# A nanobody against a Bacteroidota/Chlorobiota GIY-YIG domain-containing protein

The site on this GIY-YIG domain-containing protein, from the Bacteroidota/Chlorobiota group, mixes hydrophobic strand residues with acidic side chains and a glycine-rich turn. A binder must cover the nonpolar surface without burying charges or backbone groups unpaired. All structures and effects on binding described here, however reasonable, are computed and have not been measured.

Target sequence: MFDELEKYKQKDHFFFMGEEEEIYSVCNAPRAESGVYIVYALQGGGIELVYIGSSGKVNNKGKIRHQLGGLYDEIVGLHMFAKETRKKSLGQKLKAEKIEALDVYWYVTLDSENKDIPLFVKATIMQRFYEMSGRLPRWNKEF

Starting nanobody: DVQLVESGGGLVQPGGSLRLSCAASESIFKKKIMAWYRQGPGEQRELVAVILKKDTAFYADSVKGRFTISRDNAKNMVYLLMSNLRPEDTAVYYCNRNSKRPWGQGTQVTVSS

Folding the sequences together gives this model.
């Protein structure tokens, strides 16, 4: 867990059970909000942080640029994977890695109360992860 | 709507054991994922253990090998058996599911000599 994320009031998480359900039916992330999300894999009796992602931007006029579909589409669109292996490969990816479930946390960082640029928050927690583990999360190929 | 009641906490010495209980309505437990979380003094709430629909269990590294999550669907109970307790296990423990449901009151576990 990252202390930097505690201040965000709009936050939640959901579990995804691979073969038994569709990610779009269990994802509870907002469709019109921007922020960060963290993916944990439940495998081998343990819990591992495997991805840190974000959605939304601020432009050079200070305007908030919510990505179409917000955090919801970022997560259900499987942007944590390469474009060509998305949706169809989630179940196969989980099976290949022997992952039983995902636990996905999301946080709205850019709204009327908080003006934290999603990419900056992502970079901050990525840096924290790198300092603690000496590597990136295994689905974050590079940063 | 749905109520979760944690119990079984207390004061124990390092190396001791406790079993926590979580009681909920039948609609929460049937074919659902359940989890235990904890929040230490001045800390964020963290995931401790998860039990999936097929009763397969997963644990945070800090408790793996010491804690066991289980459930009894007939009684609508989820349990956390904690053994070889350490001072850093001191926290309020909560059970919950994948939802925006309010957290319960939790149950305090204090590990102190």

Numbering is sequential along each chain and follows no antibody scheme. Each design is built on, and compared with, the best one so far, called the reference. Substitutions are always in the binder.

## The strand face and its margins

The first design combines Tyr59Lys in CDR2 with Asn98Gly in CDR3 and scores above the starting nanobody, replacing it as the reference. Tyr59 forms backbone hydrogen bonds with target Gly45 and Ile47; Lys59 keeps only the former. Gly98, like the asparagine, makes only glancing contact. Binder Ala35 and Leu47 now rest on target Phe15, and binder Gln44 bonds to target Lys11. Better coverage of Phe15 may contribute, although the substitutions cannot be credited separately.

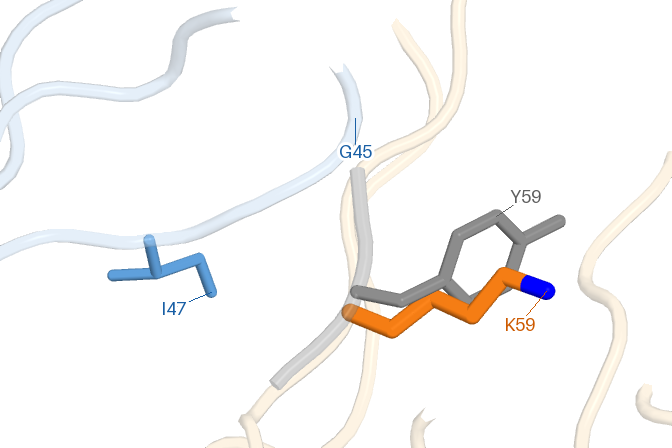
Tyr59Lys beside target Gly45 and Ile47, with the old side chain gray, the new one orange and target residues blue. Each close-up shows one of several predicted models, with close polar atoms joined by dashes; the text goes by what most predictions agree on, which may be fewer bonds.

Ile33Leu in CDR1 with Thr56Ser in CDR2 gives a predicted gain, and both are carried forward. Leucine covers target Phe15 and Met17 as isoleucine does. Thr56 has no persistent contact, whereas Ser56 hydrogen-bonds to target Glu100. Giving this carboxylate a hydroxyl partner is a plausible benefit, though the isomer exchange at 33 may also matter.

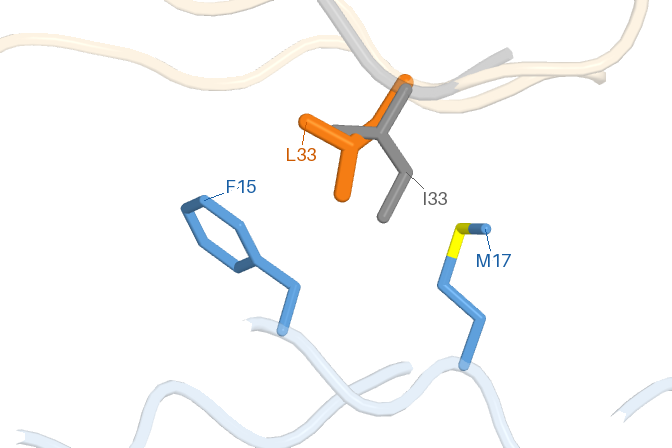
Ile33Leu with target Phe15 and Met17.

## CDR2 and the glycine-rich turn

With Lys31Arg in CDR1 and Phe58Tyr in CDR2, the design ranks far lower. Unlike the lysine, Arg31 engages the target, lying against Met17 and forming a salt bridge with Glu21. Tyr58 adds hydrogen bonds to target Glu100 and the backbone of Gln43 and Gly45. However, the binder shifts, losing the Lys59 backbone bond and the contact of its Val50 with target Leu42. The local additions do not explain the result.

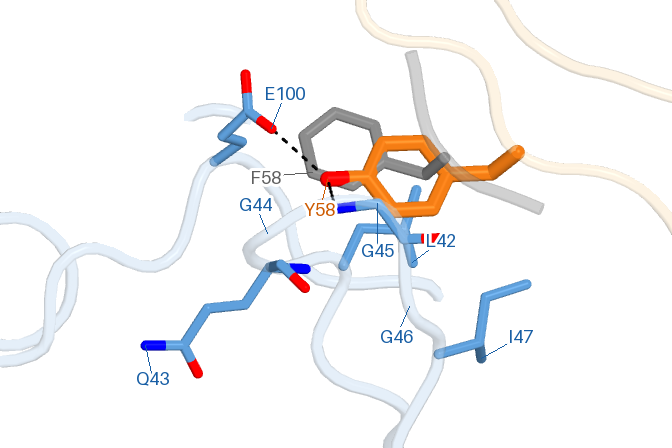
Phe58Tyr with target Leu42, the Gln43–Ile47 segment and Glu100.

Val50Tyr and Phe58His, both in CDR2, produce a large predicted loss. Tyr50 retains valine's contacts with target Phe15 and Leu42. Phe58 lies across target Leu42, Gln43, Gly45 and Glu100, but His58 is left with Ile47 in an altered pose, and Ser56 loses its hydrogen bond. Extra bulk at 50 may displace the loop, or the smaller, more polar ring may seat poorly.

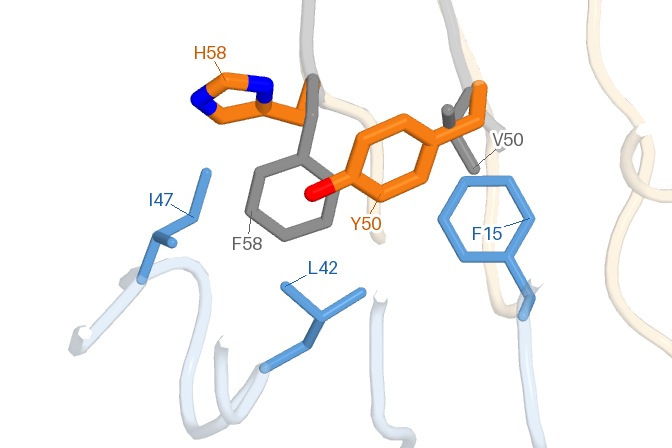
Phe58His and Val50Tyr with target Phe15, Leu42 and Ile47, the old binder overlaid on the new pose.

The design carrying Ser56Ile and Phe58Trp scores far below the reference. Isoleucine cannot make serine's hydrogen bond to target Glu100 and only brushes Gly45. Trp58 trades the phenylalanine's broad footprint for target Ile47 as the binder moves, suggesting that the indole is too large for this spot.

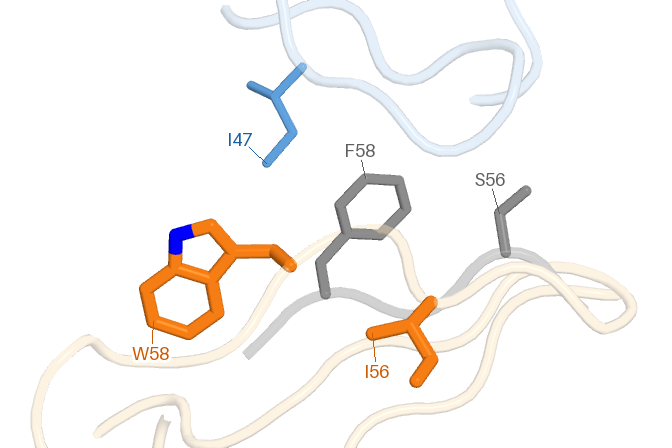
Phe58Trp and Ser56Ile near target Ile47, the old binder superimposed on the new pose.

Pairing Leu33Tyr with Leu52Ala in CDR2 is expected to give a much weaker binder. Tyr33 keeps target Phe15 and Met17 and adds hydrogen bonds to Glu21 and the Met17 backbone. Ala52 touches Met17, which the leucine only grazes. The binder repositions, however, and its framework residues Tyr37 and Gln44 lose contacts with target His13, Glu6 and Lys11. The gains near CDR1 may come at the framework's expense.

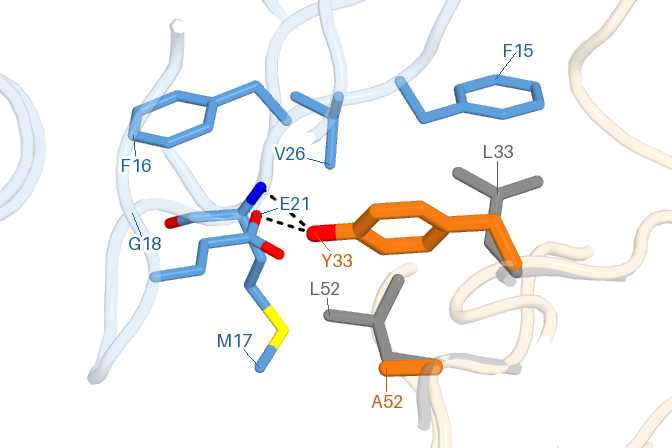
Leu33Tyr and Leu52Ala with target Phe15–Gly18, Glu21 and Val26, the old binder overlaid on the new pose.

Lys53Met in CDR2, together with Lys59Tyr, ranks much lower. Lys53 sits loosely by target Glu20, while the neutral methionine skims Glu100. Tyr59 lacks the lysine's backbone bond to target Gly45, and in the shifted pose Phe58 leaves target Gln43. Removing positive charge near an acidic loop is one possible cause.

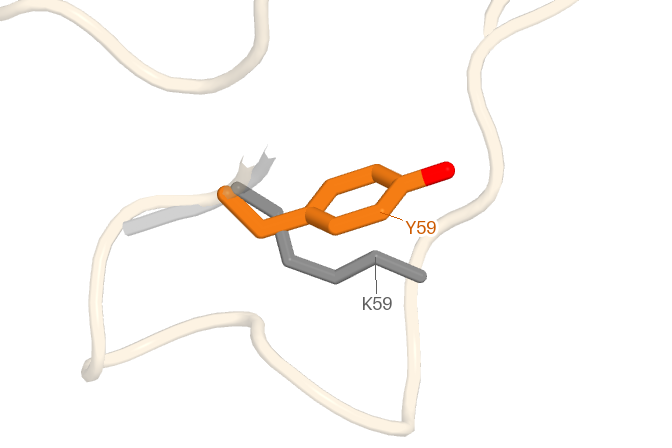
Lys59Tyr, with the old binder overlaid on the new pose and no target residue near enough to draw.

Phe58Tyr combined with Lys59Tyr scores above the reference and takes its place. Tyr58 keeps the phenylalanine's contacts, extends to target Gly46 and Ile47, and hydrogen-bonds to Glu100 and the Gln43 backbone. Tyr59 gives up the bond to target Gly45 and only grazes Ile47, while binder Leu52 gains target Ala101. A ring that covers the turn and also pairs its polar groups probably suits this site. Each substitution has already appeared in a lower-ranking design, so context matters.

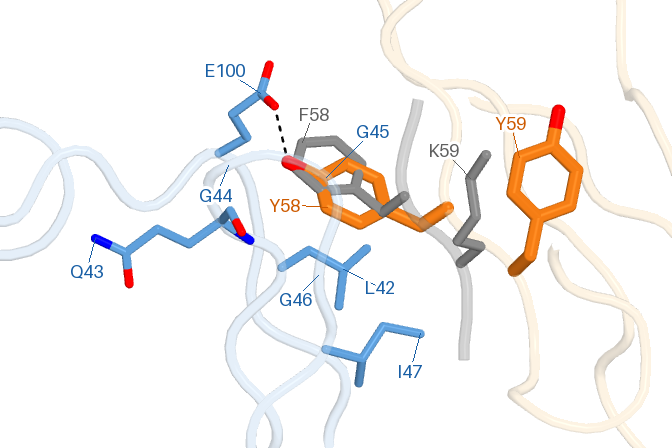
Phe58Tyr and Lys59Tyr with target Leu42, Gln43–Ile47 and Glu100.

Lys53Val with Tyr58Leu brings a large predicted loss. In the reference, Lys53 lies on target Met17 and forms a salt bridge with Glu20, while Tyr58 spans the turn. Aliphatic side chains can supply neither the charge nor the hydroxyl, but the modelled complex is too uncertain for new contacts to be assigned.

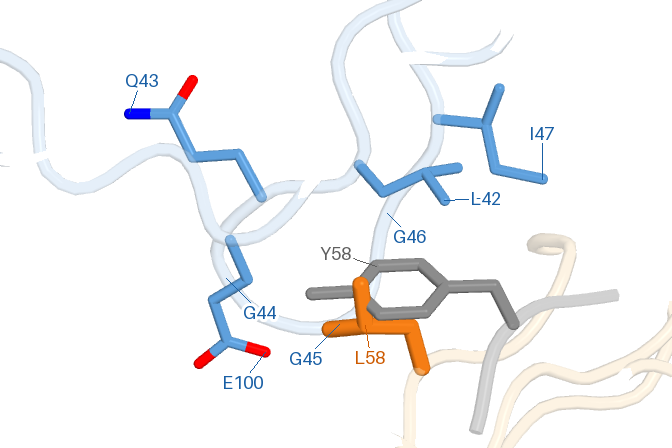
Tyr58Leu with target Leu42, Gln43–Ile47 and Glu100.

A design with Leu33Tyr and Tyr58Ser ranks far lower. Tyr33 preserves the leucine's contacts with target Phe15 and Met17. Ser58 touches only target Leu42 and Gly45 and makes none of tyrosine's hydrogen bonds. The binder moves, bringing its Gln44 from target Lys11 to Tyr107. A hydroxyl on so short a side chain apparently cannot stand in for the phenol.

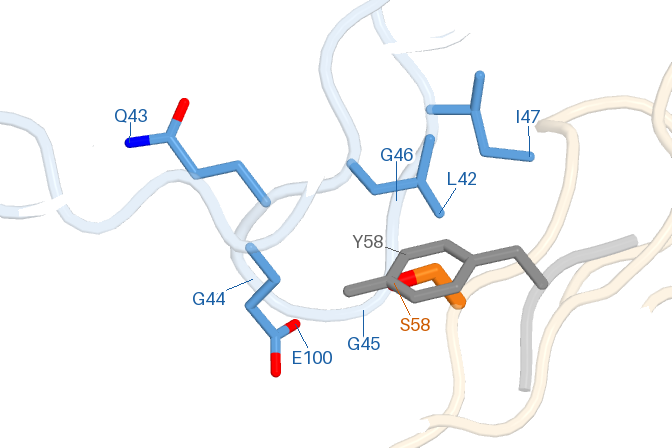
Tyr58Ser with target Leu42, Gln43–Ile47 and Glu100.

## The hydrophobic patch, the acidic edges and the turn

Val50Thr, with Ser99Tyr in CDR3, scores well below the reference, by a large margin. Threonine still meets target Phe15 but places a polar group where valine offers only carbon. Tyr99 rests against target Asp12 and His13, replacing serine's hydrogen bond to Asp12. Either poorer nonpolar packing or the missing bond could be responsible.

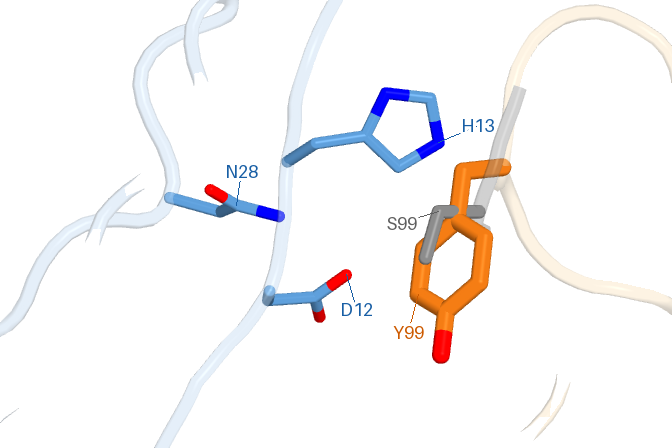
Ser99Tyr with target Asp12, His13 and Asn28.

Leu33Phe plus Lys53Arg is expected to be a far weaker binder. Phe33 contacts target Phe15 and Met17, as leucine does. Arg53 forms salt bridges with both Glu19 and Glu20 of the target but abandons Met17, and binder Leu52 loses target Ala101. An exposed salt bridge may not repay lost packing, although these modest changes hardly explain the size of the drop.

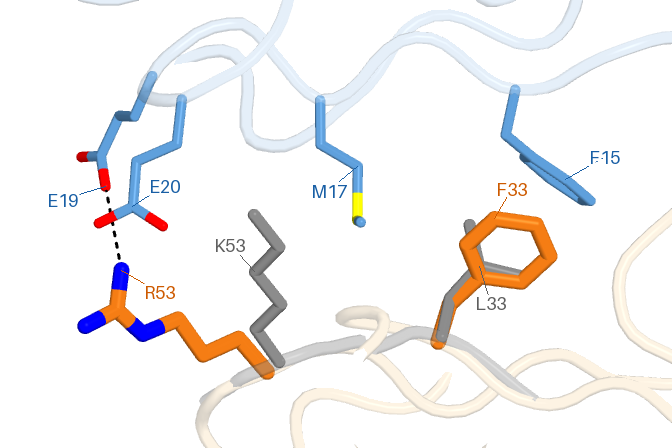
Leu33Phe and Lys53Arg with target Phe15, Met17, Glu19 and Glu20.

For Tyr58Gly with Ser99Asp, the predicted loss is large. No reliable binding arrangement emerges, so any explanation rests on chemistry. Glycine removes the entire side chain that covers the turn, and aspartate puts a negative charge where serine bonds to target Asp12, inviting repulsion.

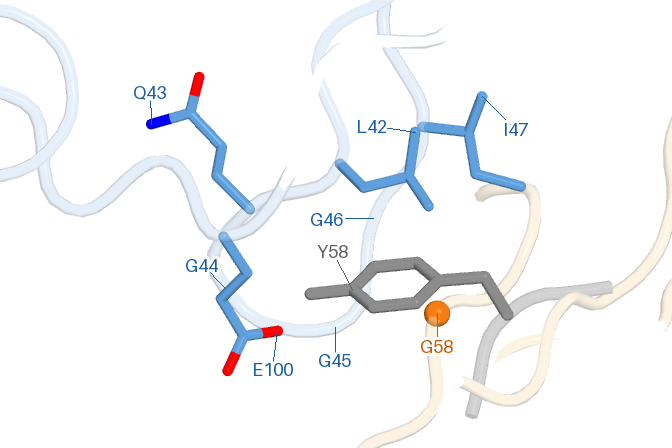
Tyr58Gly with target Leu42, Gln43–Ile47 and Glu100.

Leu33Ser and Tyr58Asn together rank much lower. Ser33 retains target Met17 but loses Phe15. Asn58 hydrogen-bonds to target Glu100 and the backbone of Gly45 and Gly46, yet covers less of the turn than tyrosine. As the pose changes, binder Leu47 also leaves Phe15 and binder Tyr37 loses its bond to target His13. Polar contacts seem unable to compensate for the reduced packing.

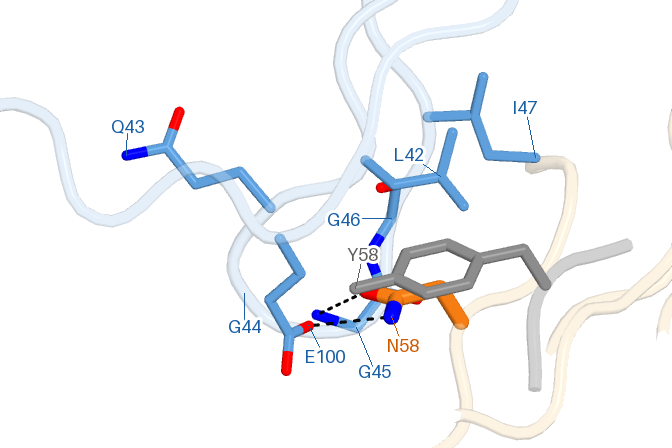
Tyr58Asn with target Leu42, Gln43–Ile47 and Glu100.

The Leu33Glu, Val50Leu design scores far below the reference. Both positions keep their contacts, and Leu50 additionally reaches target Leu42, but the binder shifts and its Gln44 loses the bond to target Lys11. Glu33 sets a carboxylate against target Phe15 and Met17, where shedding its water is probably costly.

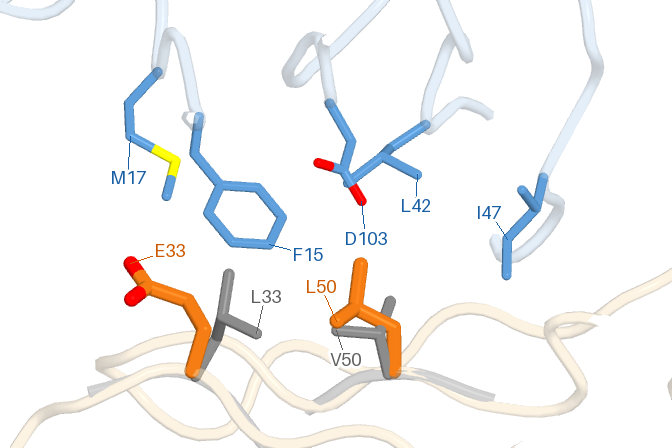
Leu33Glu and Val50Leu with target Phe15, Met17, Leu42, Ile47 and Asp103, the old binder overlaid on the new pose.

Introducing Lys53Tyr and Gly98Tyr is expected to make a much weaker binder. Tyr53 stays on target Met17 but exchanges the Glu20 salt bridge for a hydrogen bond to Glu19. Tyr98 leans on target Phe15, which glycine scarcely reaches. The lost charge pair may outweigh this packing, or position 98 may tolerate little bulk.

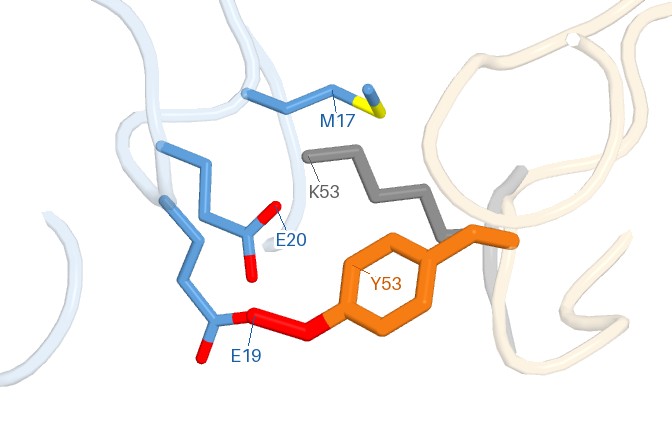
Lys53Tyr with target Met17, Glu19 and Glu20.

Leu33Ala with Tyr58Phe yields a large predicted loss. Ala33 reaches target Phe15 but no longer Met17. Phe58 still lies on the turn, though without tyrosine's hydrogen bonds or its contacts with target Gly46 and Ile47. Binder Ser99 also loses its bond to target Asp12. The result fits a role for both the leucine's bulk and the tyrosine's hydroxyl, without separating them.

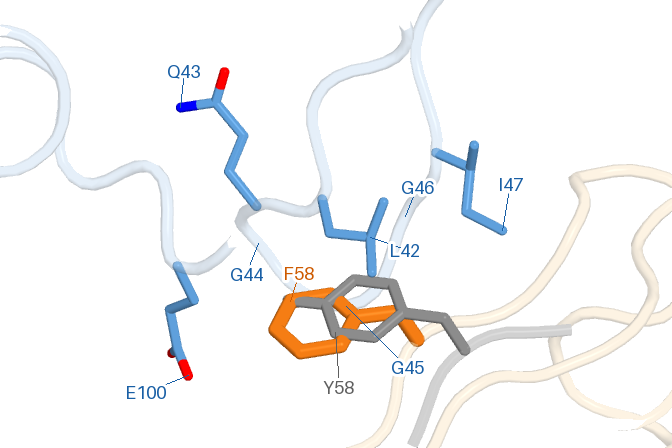
Tyr58Phe with target Leu42, Gln43–Ile47 and Glu100.

## The assembled interface

The best design overall is the reference established by Phe58Tyr and Lys59Tyr. It ranks far higher than the starting nanobody, and its interface is predicted with confidence. Position 59 has returned to tyrosine, leaving Ile33Leu, Thr56Ser, Phe58Tyr and Asn98Gly as the net substitutions.

Final sequence: DVQLVESGGGLVQPGGSLRLSCAASESIFKKKLMAWYRQGPGEQRELVAVILKKDSAYYADSVKGRFTISRDNAKNMVYLLMSNLRPEDTAVYYCNRGSKRPWGQGTQVTVSS

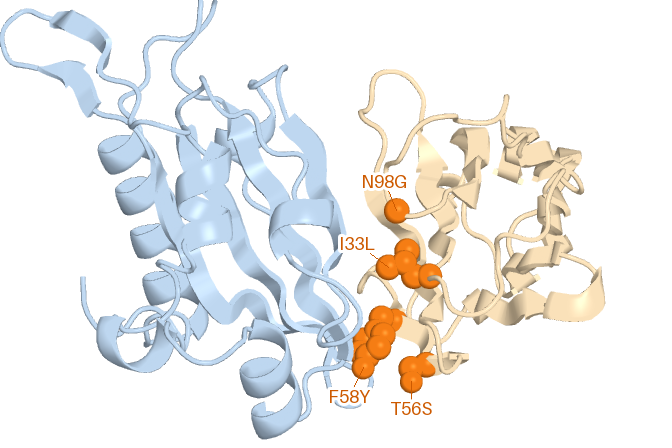
The final complex, with the target pale blue, the binder pale orange and side chains that differ from the start as orange spheres.

Because substitutions come in pairs, preferences at single positions remain inferences. Over target Phe15 and Met17, the predictions favor medium-sized aliphatic side chains: binder Leu33, supported on Phe15 by Leu47 and Val50. At the glycine-rich turn they favor Tyr58, whose ring supplies coverage and whose hydroxyl can bond to target Glu100 and the backbone. Beside it, binder Ser56 also bonds to Glu100, and Leu52 packs against Glu100 and Ala101.

At the edges, the predictions favor Lys53, which offers both a hydrocarbon stem to target Met17 and a charge to Glu20, and a small hydroxyl side chain at 99 facing target Asp12, next to Gly98. Framework Tyr37, Gln44 and Lys64 hydrogen-bond to target His13, Lys11 and the Gly45 backbone, respectively.

The predictions disfavor designs with aromatic, very small or charged residues at 33, larger or polar residues at 50, or replacements for Lys53, Tyr58 or Ser99. Added contacts are a poor guide on their own, especially when they come with a shift of the whole binder.